Reading side-chain swaps in an antibody against a DUF4911 protein

The target is a DUF4911 domain-containing protein from the Terrabacteria group, possibly a single domain of it: MTTILGIKLFERVTTAADFQKILSEYGCFIKTRIGLHSVSDGICAPNGIVLIEFIGNDETLAEFEKALNSLGKIEIQKMTFK

The starting antibody Fv, with its heavy chain (HC) and light chain (LC) each numbered sequentially, is: VH: QVQLQESGPGLVKPSETLSLTCTVSGGSISDIDYAWGWIRQPPGKGLEWIGSIRALGKTLYNPSLKSRVTISVDTSKNQFSLKMNSMTAADTAVYYCARIDQYIDEETGENSGPYFAYWGQGTLVTVSS VL: QSALTQPPSVSGAPGQRVAISCTGSSASDDFRFAVHWYQQLPRTAPKLLIYGNDKRASGVPDRFSGSQSGTSASLVITGLQPEDEADYFCQSFDPNKPRSVFGTGTKVTVL

Predicted structure:
Amino acid sequence: MTTILGIKLFERVTTAADFQKILSEYGCFIKTRIGLHSVSDGICAPNGIVLIEFIGNDETLAEFEKALNSLGKIEIQKMTFK
Amino acid sequence: QVQLQESGPGLVKPSETLSLTCTVSGGSISDIDYAWGWIRQPPGKGLEWIGSIRALGKTLYNPSLKSRVTISVDTSKNQFSLKMNSMTAADTAVYYCARIDQYIDEETGENSGPYFAYWGQGTLVTVSS
Amino acid sequence: QSALTQPPSVSGAPGQRVAISCTGSSASDDFRFAVHWYQQLPRTAPKLLIYGNDKRASGVPDRFSGSQSGTSASLVITGLQPEDEADYFCQSFDPNKPRSVFGTGTKVTVL
């Protein structure tokens, strides 16, 4: 099972370090990590989107999502492939 | 250069608990980029991963050993430890500690998966009456 | 058996080429992560040799190379030398169990 998570950070200064810690803790379950850039105003915005290819089981995915949601100003969208 | 050294008793009685410590020098156990693992090798046999711990305390254990293994970290001493309950003769092995690395390919975003970059010298643990 | 499959032994004369295969627990299963390789000289700890399928660890000579395709990985030693006589283990991570998995090991003999 593969799950793609799109993760948007709204308050990068206060949450980026904690976000990185969570990614590091779940590193064994992250197959691919890609940062996306905002181009809506012609300069790089401080808010970014990260795509995560997650390859852990459902229990580990639930733990990962719970940890991410504890960060507050964050949006998660996901697609799951079998 | 990071170095790892195992310490603990070389002889354990059946049914007792093994306690091993790995002392890390030349690097910090609190570095979130790394995990820290235990691997064992029975004499003349292959390698078996026991488990790992990351800087913030997340553990992974070999499912075959999970019920009797605990791995912990002591950041003030720059050490991590293995406790294994209910030892039997089948647990006689050389026990290694190791630093676990991984990387993200900057071009593709792909994760290498975890690998054991640096190893301790190993310590033989014999389970005998 | 949950170990990655390797041949028990391979041999070659000095200067020759030897190859060591590493396959998953099922011949049809792809590796989910890269394959890494370790050299274990007699009575010593294993040492990282190849990581990320094909990258040599620091100090490892060019005669060691790795590759991975689908369900199989390979370690190749060219220009075989007497000091290459050792045990070699592959390793990858299975995120579904989860666990790190070592291969069964291959003894390389230099004739």

All structures and changes in binding described here come from computation, and none has been checked by experiment.

Problem: What does the swap LC P95->L, in CDR-L3, do to the starting design?

Solution: Predicted affinity decreases, so the starting design remains the incumbent. Leucine meets target I55 as proline did, but other contacts fall away: LC R32 with target I55, LC F33 with target C28, and HC L60 with target F29. Proline's ring restricts the backbone, so it may be holding the loop in a shape that suits its neighbours.

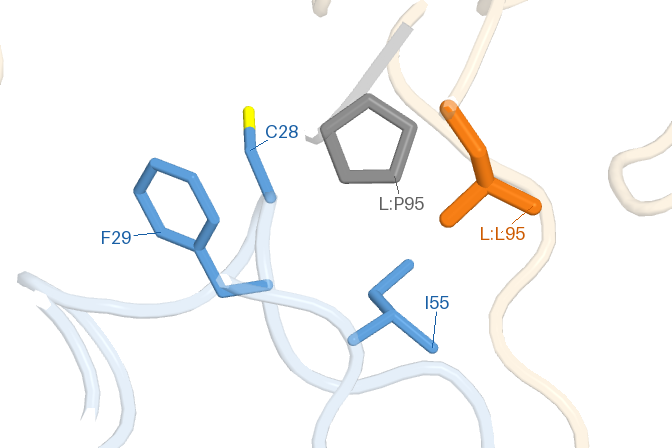
LC P95->L near target C28, F29 and I55, with the old side chain gray, the new one orange and target residues blue. Each close-up shows one of several predicted models, with close polar atoms joined by dashes; some don't hold up in repeat predictions, and the text doesn't count them.

Problem: How does a candidate with HC K58->W/LC R32->E, in CDR-H2 and CDR-L1, compare?

Solution: It scores below the incumbent. Tryptophan still lies against target E25 and Y26, but cannot keep lysine's salt bridge to target E63, and the HC L56 backbone loses its hydrogen bond to target E25. LC E32 leaves target I55 for a salt bridge and backbone hydrogen bond with target K31. Trading one charge pair for another does not pay here, though either swap could be responsible.

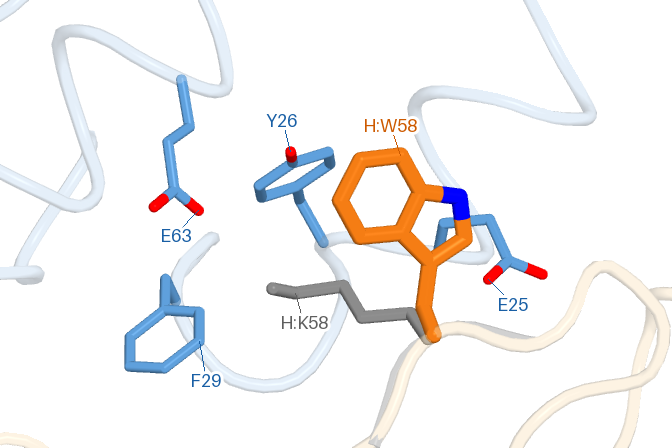
HC K58->W beside target E25, Y26, F29 and E63.

Problem: What follows from removing a charge in CDR-H3 with HC E110->Q?

Solution: Predicted affinity is about the same, and the incumbent stays. Glutamate forms a salt bridge with target K31, whereas glutamine only grazes target K31 and T32. That bridge seems to contribute little, as often happens when water competes for the charges.

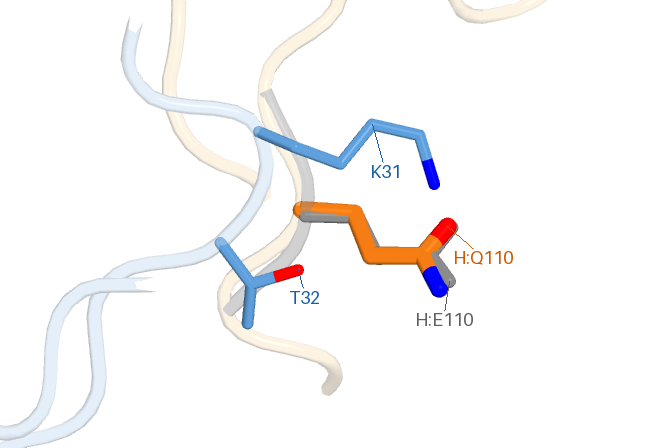
HC E110->Q beside target K31 and T32.

Problem: What happens when HC L60->S puts a small polar residue in CDR-H2?

Solution: The swap is predicted to destabilize the complex and is dropped. Leucine rests against target C28 and F29, while serine makes no lasting contact. Leaving this hydrophobic patch less covered is the likely cost.

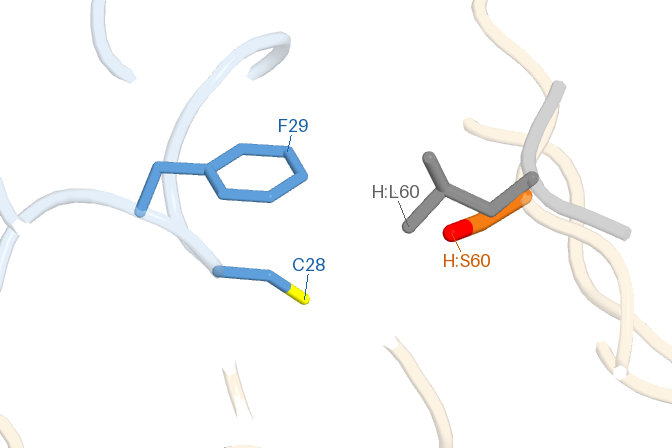
HC L60->S near target C28 and F29.

Problem: How does the aromatic pair HC L56->F/LC F93->Y, in CDR-H2 and CDR-L3, fare?

Solution: It scores about level with the incumbent and is not kept. Phenylalanine reproduces leucine's contacts with target K21 and E25. Tyrosine stays against target C28 and adds a hydrogen bond to its backbone. The backbones of HC I32 and G57 gain hydrogen bonds to target S24 and E25, respectively, but HC I32 slips off target K21, and LC F33 off target C28 and I30. Gains and losses may cancel.

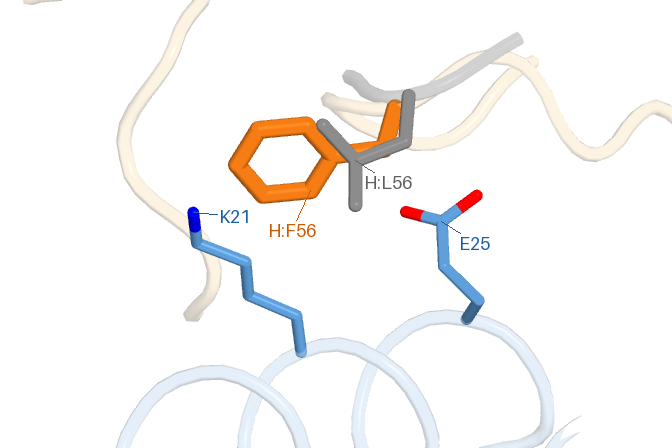
HC L56->F beside target K21 and E25.

Problem: What about introducing beta-branched side chains with HC L56->I/LC P95->T?

Solution: This candidate is expected to be a weaker binder than the incumbent. Isoleucine only brushes target K21 and gives up leucine's hold on target E25. HC I32 and R54 also lose their packing with target K21 and E25, respectively. Threonine keeps the contact with target I55 and hydrogen bonds to its backbone. Loosening along the target helix and loss of the proline are both plausible causes.

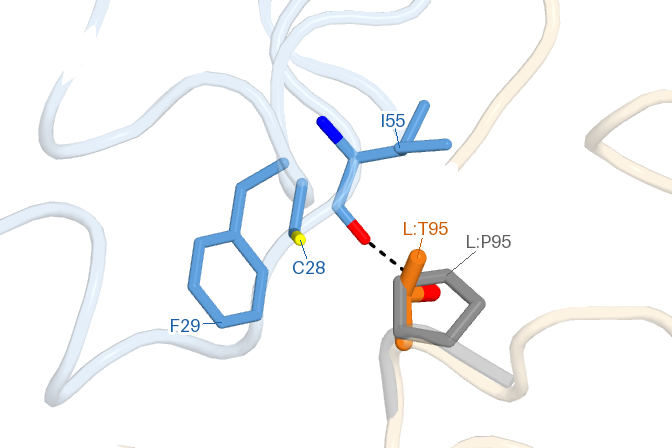
LC P95->T near target C28, F29 and I55.

Problem: What is the effect of HC L60->W/HC Q102->S, which enlarges a CDR-H2 residue and shrinks one in CDR-H3?

Solution: The predicted effect is strongly negative, and the incumbent stands. Tryptophan reaches target Y26, F29 and T60 but leaves C28, while serine loses glutamine's contact with target G27. LC F33 also comes off target C28, although LC F93 gains target F29 and LC R32 hydrogen bonds to target T2. The bulky ring may disturb the fit around target C28, but its share cannot be separated from the serine's.

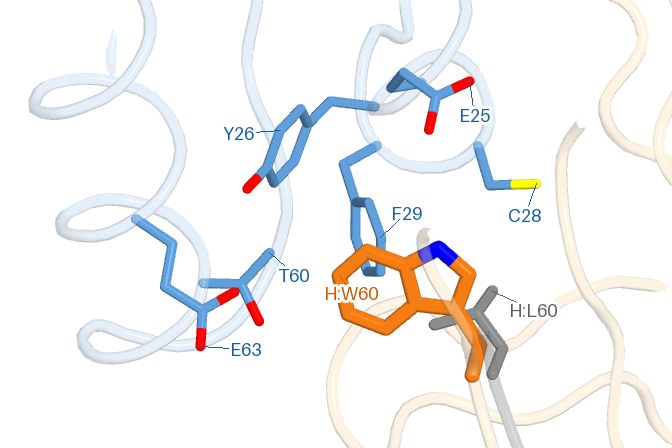
HC L60->W among target E25, Y26, C28, F29, T60 and E63.

Problem: What comes of trimming side chains in CDR-H2 and CDR-H3 with HC L56->A/HC T108->S?

Solution: No clear change in affinity is predicted, so neither swap is carried forward. Alanine hardly reaches target K21 and E25, HC I32 loses target K21, and the HC K58 backbone loses its hydrogen bond to target E25. Serine, like threonine, only skims target T32 and I34. Leucine's packing at HC 56 therefore appears dispensable.

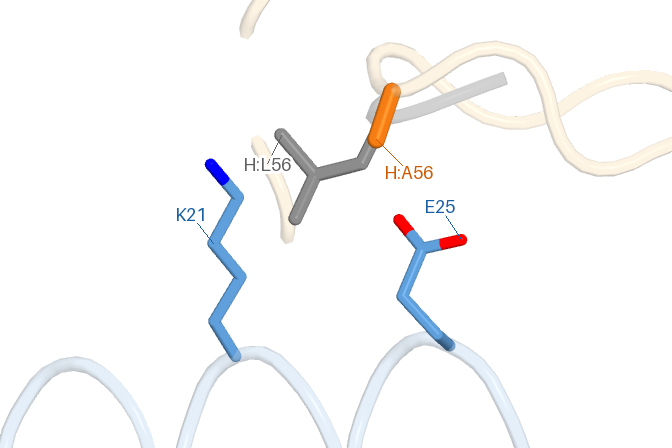
HC L56->A near target K21 and E25.

Problem: How does LC V35->I, in CDR-L1, affect the complex?

Solution: The candidate scores about the same as the incumbent, which is retained. Neither valine nor isoleucine keeps in contact with the target, so the extra carbon seems to have nothing to offer the interface.

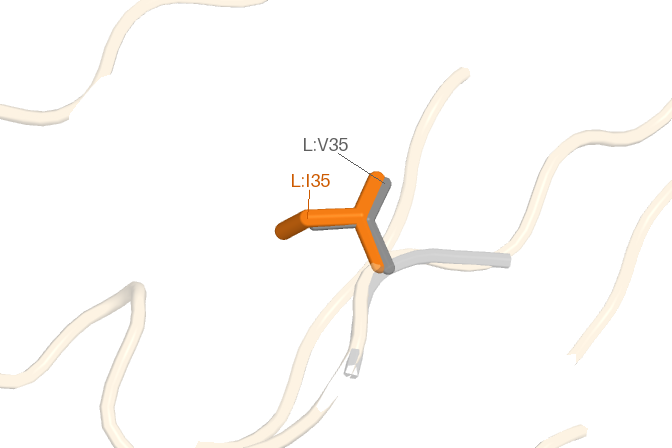
LC V35->I, with no target residue close enough to be drawn.

Problem: What happens when HC R54->F replaces a charged CDR-H2 residue with an aromatic one?

Solution: Predicted affinity increases, and this candidate becomes the incumbent. Arginine lies along target S24 and E25 and hydrogen bonds to the S24 backbone. Phenylalanine gives up S24, keeps E25 and reaches target C28. Covering the nonpolar cysteine with a ring is probably worth more than the lost bond, and a ring costs less to shield from water than a charge does.

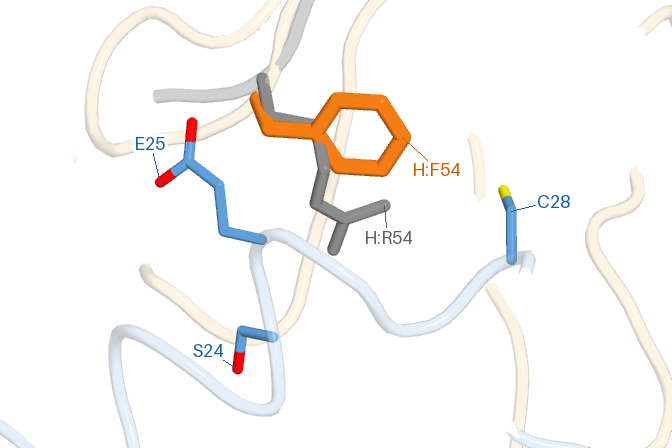
HC R54->F beside target S24, E25 and C28.

Problem: With HC F54 in place, what does HC L60->Y do?

Solution: It scores below the new incumbent. Tyrosine holds on to target F29 and hydrogen bonds to the backbone of target E25, and HC F54 gains target S24. However, leucine's contact with target C28 is gone. Serine and tryptophan lost it too, which suggests that leucine's size and shape suit this patch.

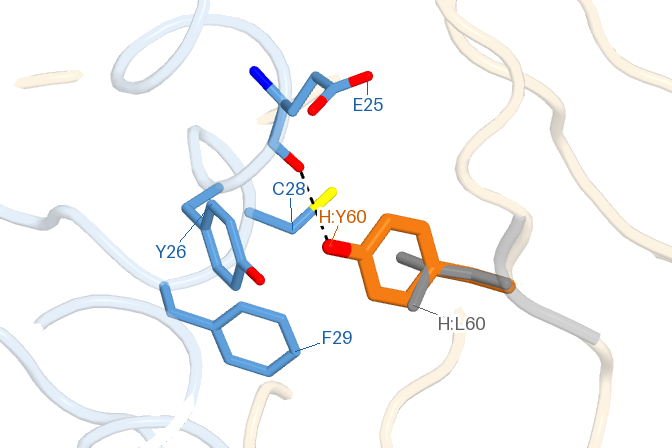
HC L60->Y beside target E25, Y26, C28 and F29.

Problem: How does the candidate fare with charges removed by HC K58->V/HC E110->N?

Solution: The pair is predicted to destabilize the complex and is set aside. Valine keeps its packing and backbone hydrogen bond with target E25 but is too short for target Y26 and cannot pair with E63. Asparagine exchanges the salt bridge to target K31 for a hydrogen bond to T32. Since glutamine was tolerated at HC 110, the missing lysine is the likelier cause, although it is not tested alone.

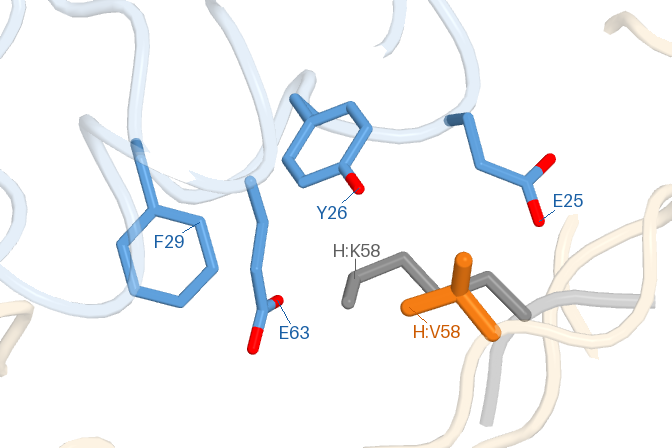
HC K58->V near target E25, Y26, F29 and E63.

Problem: What does HC L56->I/HC G109->L, in CDR-H2 and CDR-H3, bring?

Solution: Predicted affinity decreases sharply, and the incumbent stays. Isoleucine touches target K21 and E25 but lacks the backbone hydrogen bond to E25. Leucine at HC 109 meets target I34, at the price of glycine's backbone pairing with target R33. New backbone hydrogen bonds from LC R32 to target K31 and LC N96 to target N57 do not compensate. Glycine may let the loop align with the target strand, but isoleucine at HC 56 has now appeared twice in lower-scoring candidates and may share the blame.

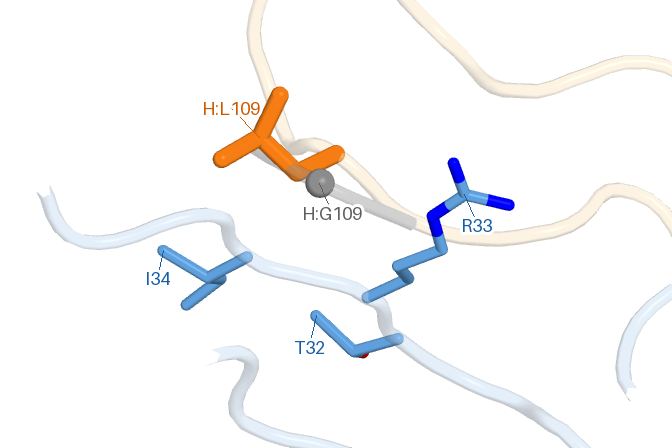
HC G109->L beside target T32, R33 and I34.

Problem: What if HC L56->D places an acid in CDR-H2?

Solution: This candidate is expected to be a much weaker binder than the incumbent. Aspartate still touches target K21, but its negative charge sits close to target E25. The backbone hydrogen bonds from HC 56 and K58 to that glutamate vanish, as does the contact of HC L60 with target F29. Because alanine was tolerated here, repulsion is a better explanation than lost bulk.

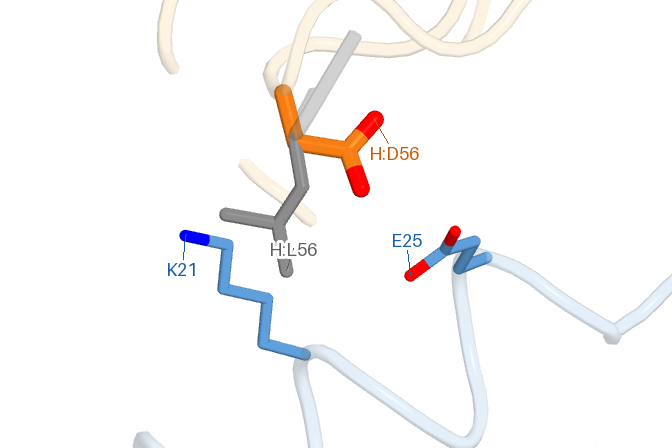
HC L56->D beside target K21 and E25.

Problem: How do the larger side chains of HC N111->I/LC P95->Y, in CDR-H3 and CDR-L3, perform?

Solution: The candidate scores far below the incumbent. Isoleucine lies against target I30 and K31 and keeps the backbone pairing with K31, but cannot make asparagine's side-chain hydrogen bonds to the backbone of target G27 and I30. Tyrosine still meets target I55, HC Q102 gains a hydrogen bond to target G27, and LC F33 reaches target F29. Losing asparagine's polar anchoring probably hurts, though replacing this proline was already unfavorable by itself.

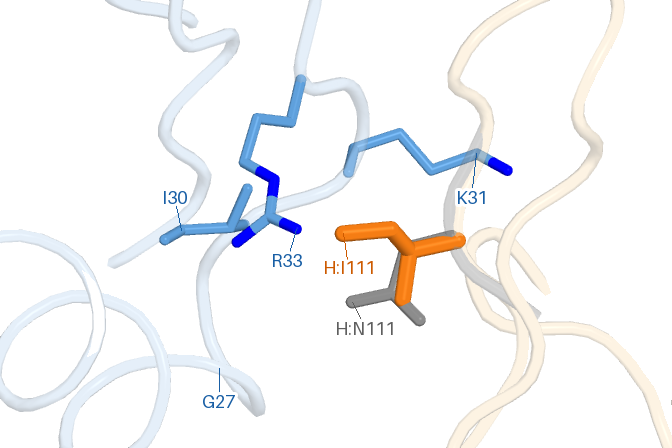
HC N111->I among target G27, I30, K31 and R33.

Problem: What results from HC T108->D/LC F93->A, in CDR-H3 and CDR-L3?

Solution: The predicted effect is negative, so the incumbent is kept. Aspartate remains at the fringe of target T32 and I34, as threonine was. Alanine loses the ring's contact with target C28, while HC F54 comes off target C28 and LC P98 off target F29. The contacts point to the missing ring, without excluding an effect of the new charge.

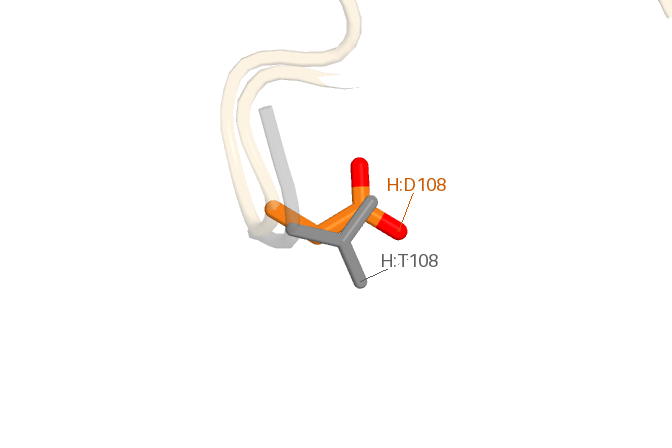
HC T108->D, with no target residue close enough to be drawn.

Problem: What does replacing another CDR-L3 proline, with LC P98->I, do?

Solution: Predicted affinity hardly moves, and the swap is not adopted. Isoleucine takes over proline's place against target F29, and the HC A55 backbone gains a hydrogen bond to target E25. Nonpolar contact seems sufficient here, in contrast to LC 95.

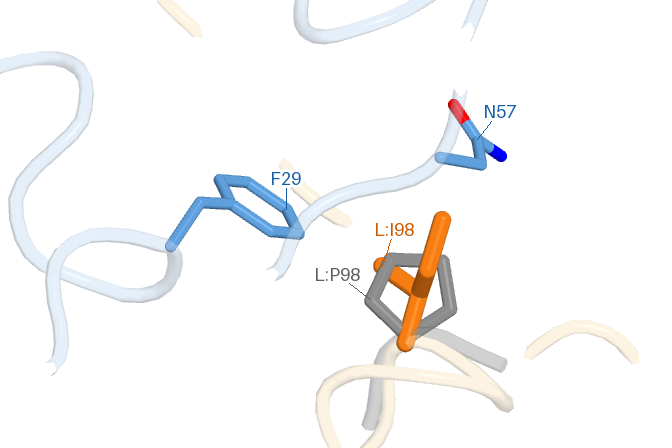
LC P98->I near target F29 and N57.

Problem: What happens when HC A55->G/HC G57->K moves a glycine within CDR-H2 and adds a lysine?

Solution: The pair is predicted to stabilize the complex, and the candidate becomes the incumbent. Alanine had no lasting target contact, and the glycine replacing it just skims target S24 and E25. Lysine lies against target E25, which the old glycine scarcely reached. Meanwhile HC L56 stops packing with target K21 and E25, and the HC K58 backbone loses its hydrogen bond to E25. The loop may resettle to bring positive charge near the glutamate, but no new salt bridge appears, and neither swap can be credited alone.

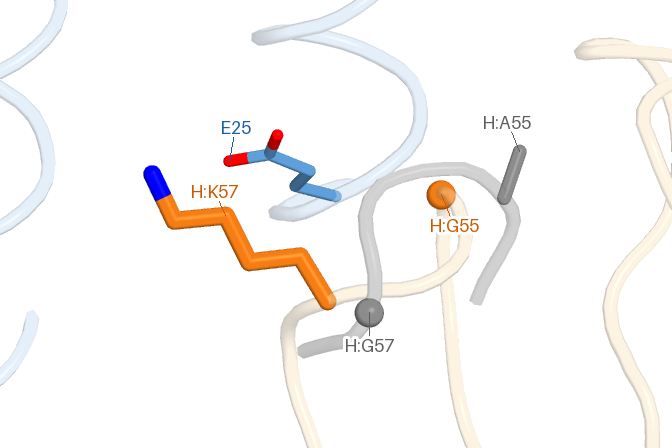
HC G57->K/HC A55->G beside target E25.

The best design carries HC R54->F/HC A55->G/HC G57->K, has a confidently modelled interface and scores far above the start. Its sequence is: VH: QVQLQESGPGLVKPSETLSLTCTVSGGSISDIDYAWGWIRQPPGKGLEWIGSIFGLKKTLYNPSLKSRVTISVDTSKNQFSLKMNSMTAADTAVYYCARIDQYIDEETGENSGPYFAYWGQGTLVTVSS VL: QSALTQPPSVSGAPGQRVAISCTGSSASDDFRFAVHWYQQLPRTAPKLLIYGNDKRASGVPDRFSGSQSGTSASLVITGLQPEDEADYFCQSFDPNKPRSVFGTGTKVTVL

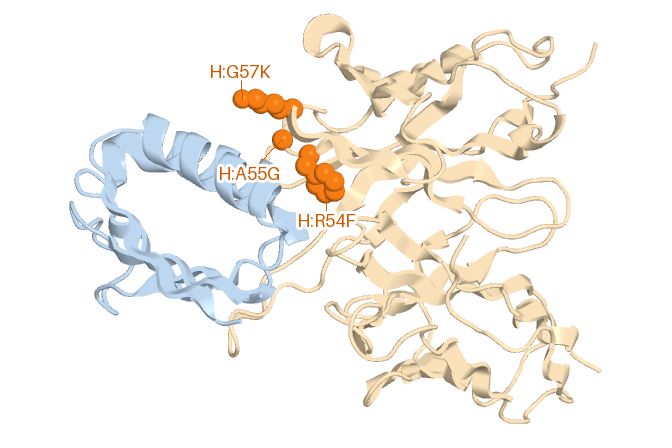
The whole final complex, with the target pale blue, the binder pale orange and side chains that differ from the start as orange spheres.

The predictions favor a binder that covers target C28 and F29 with well-fitted nonpolar side chains: phenylalanine at HC 54, leucine at HC 60 and an aromatic ring at LC 93, alongside LC F33 and HC P114. Proline is preferred at LC 95, against target I55, while LC 98 accepts proline or isoleucine. Near target E25 and E63, they favor lysine at HC 58 and the combination of HC G55 with K57. Along target G27 to R33, they point to keeping HC G109 and N111 for their hydrogen bonds to the target backbone. The evidence for HC 58, 109 and 111 and for LC 93 rests on paired swaps and is less certain.

The modelled choices to avoid are an acid at HC 56, a small polar or bulky aromatic residue at HC 60, and probably isoleucine at HC 56. The salt bridge from HC E110 appears optional, and an added hydrogen bond offers little predicted benefit when it comes with lost packing around target C28.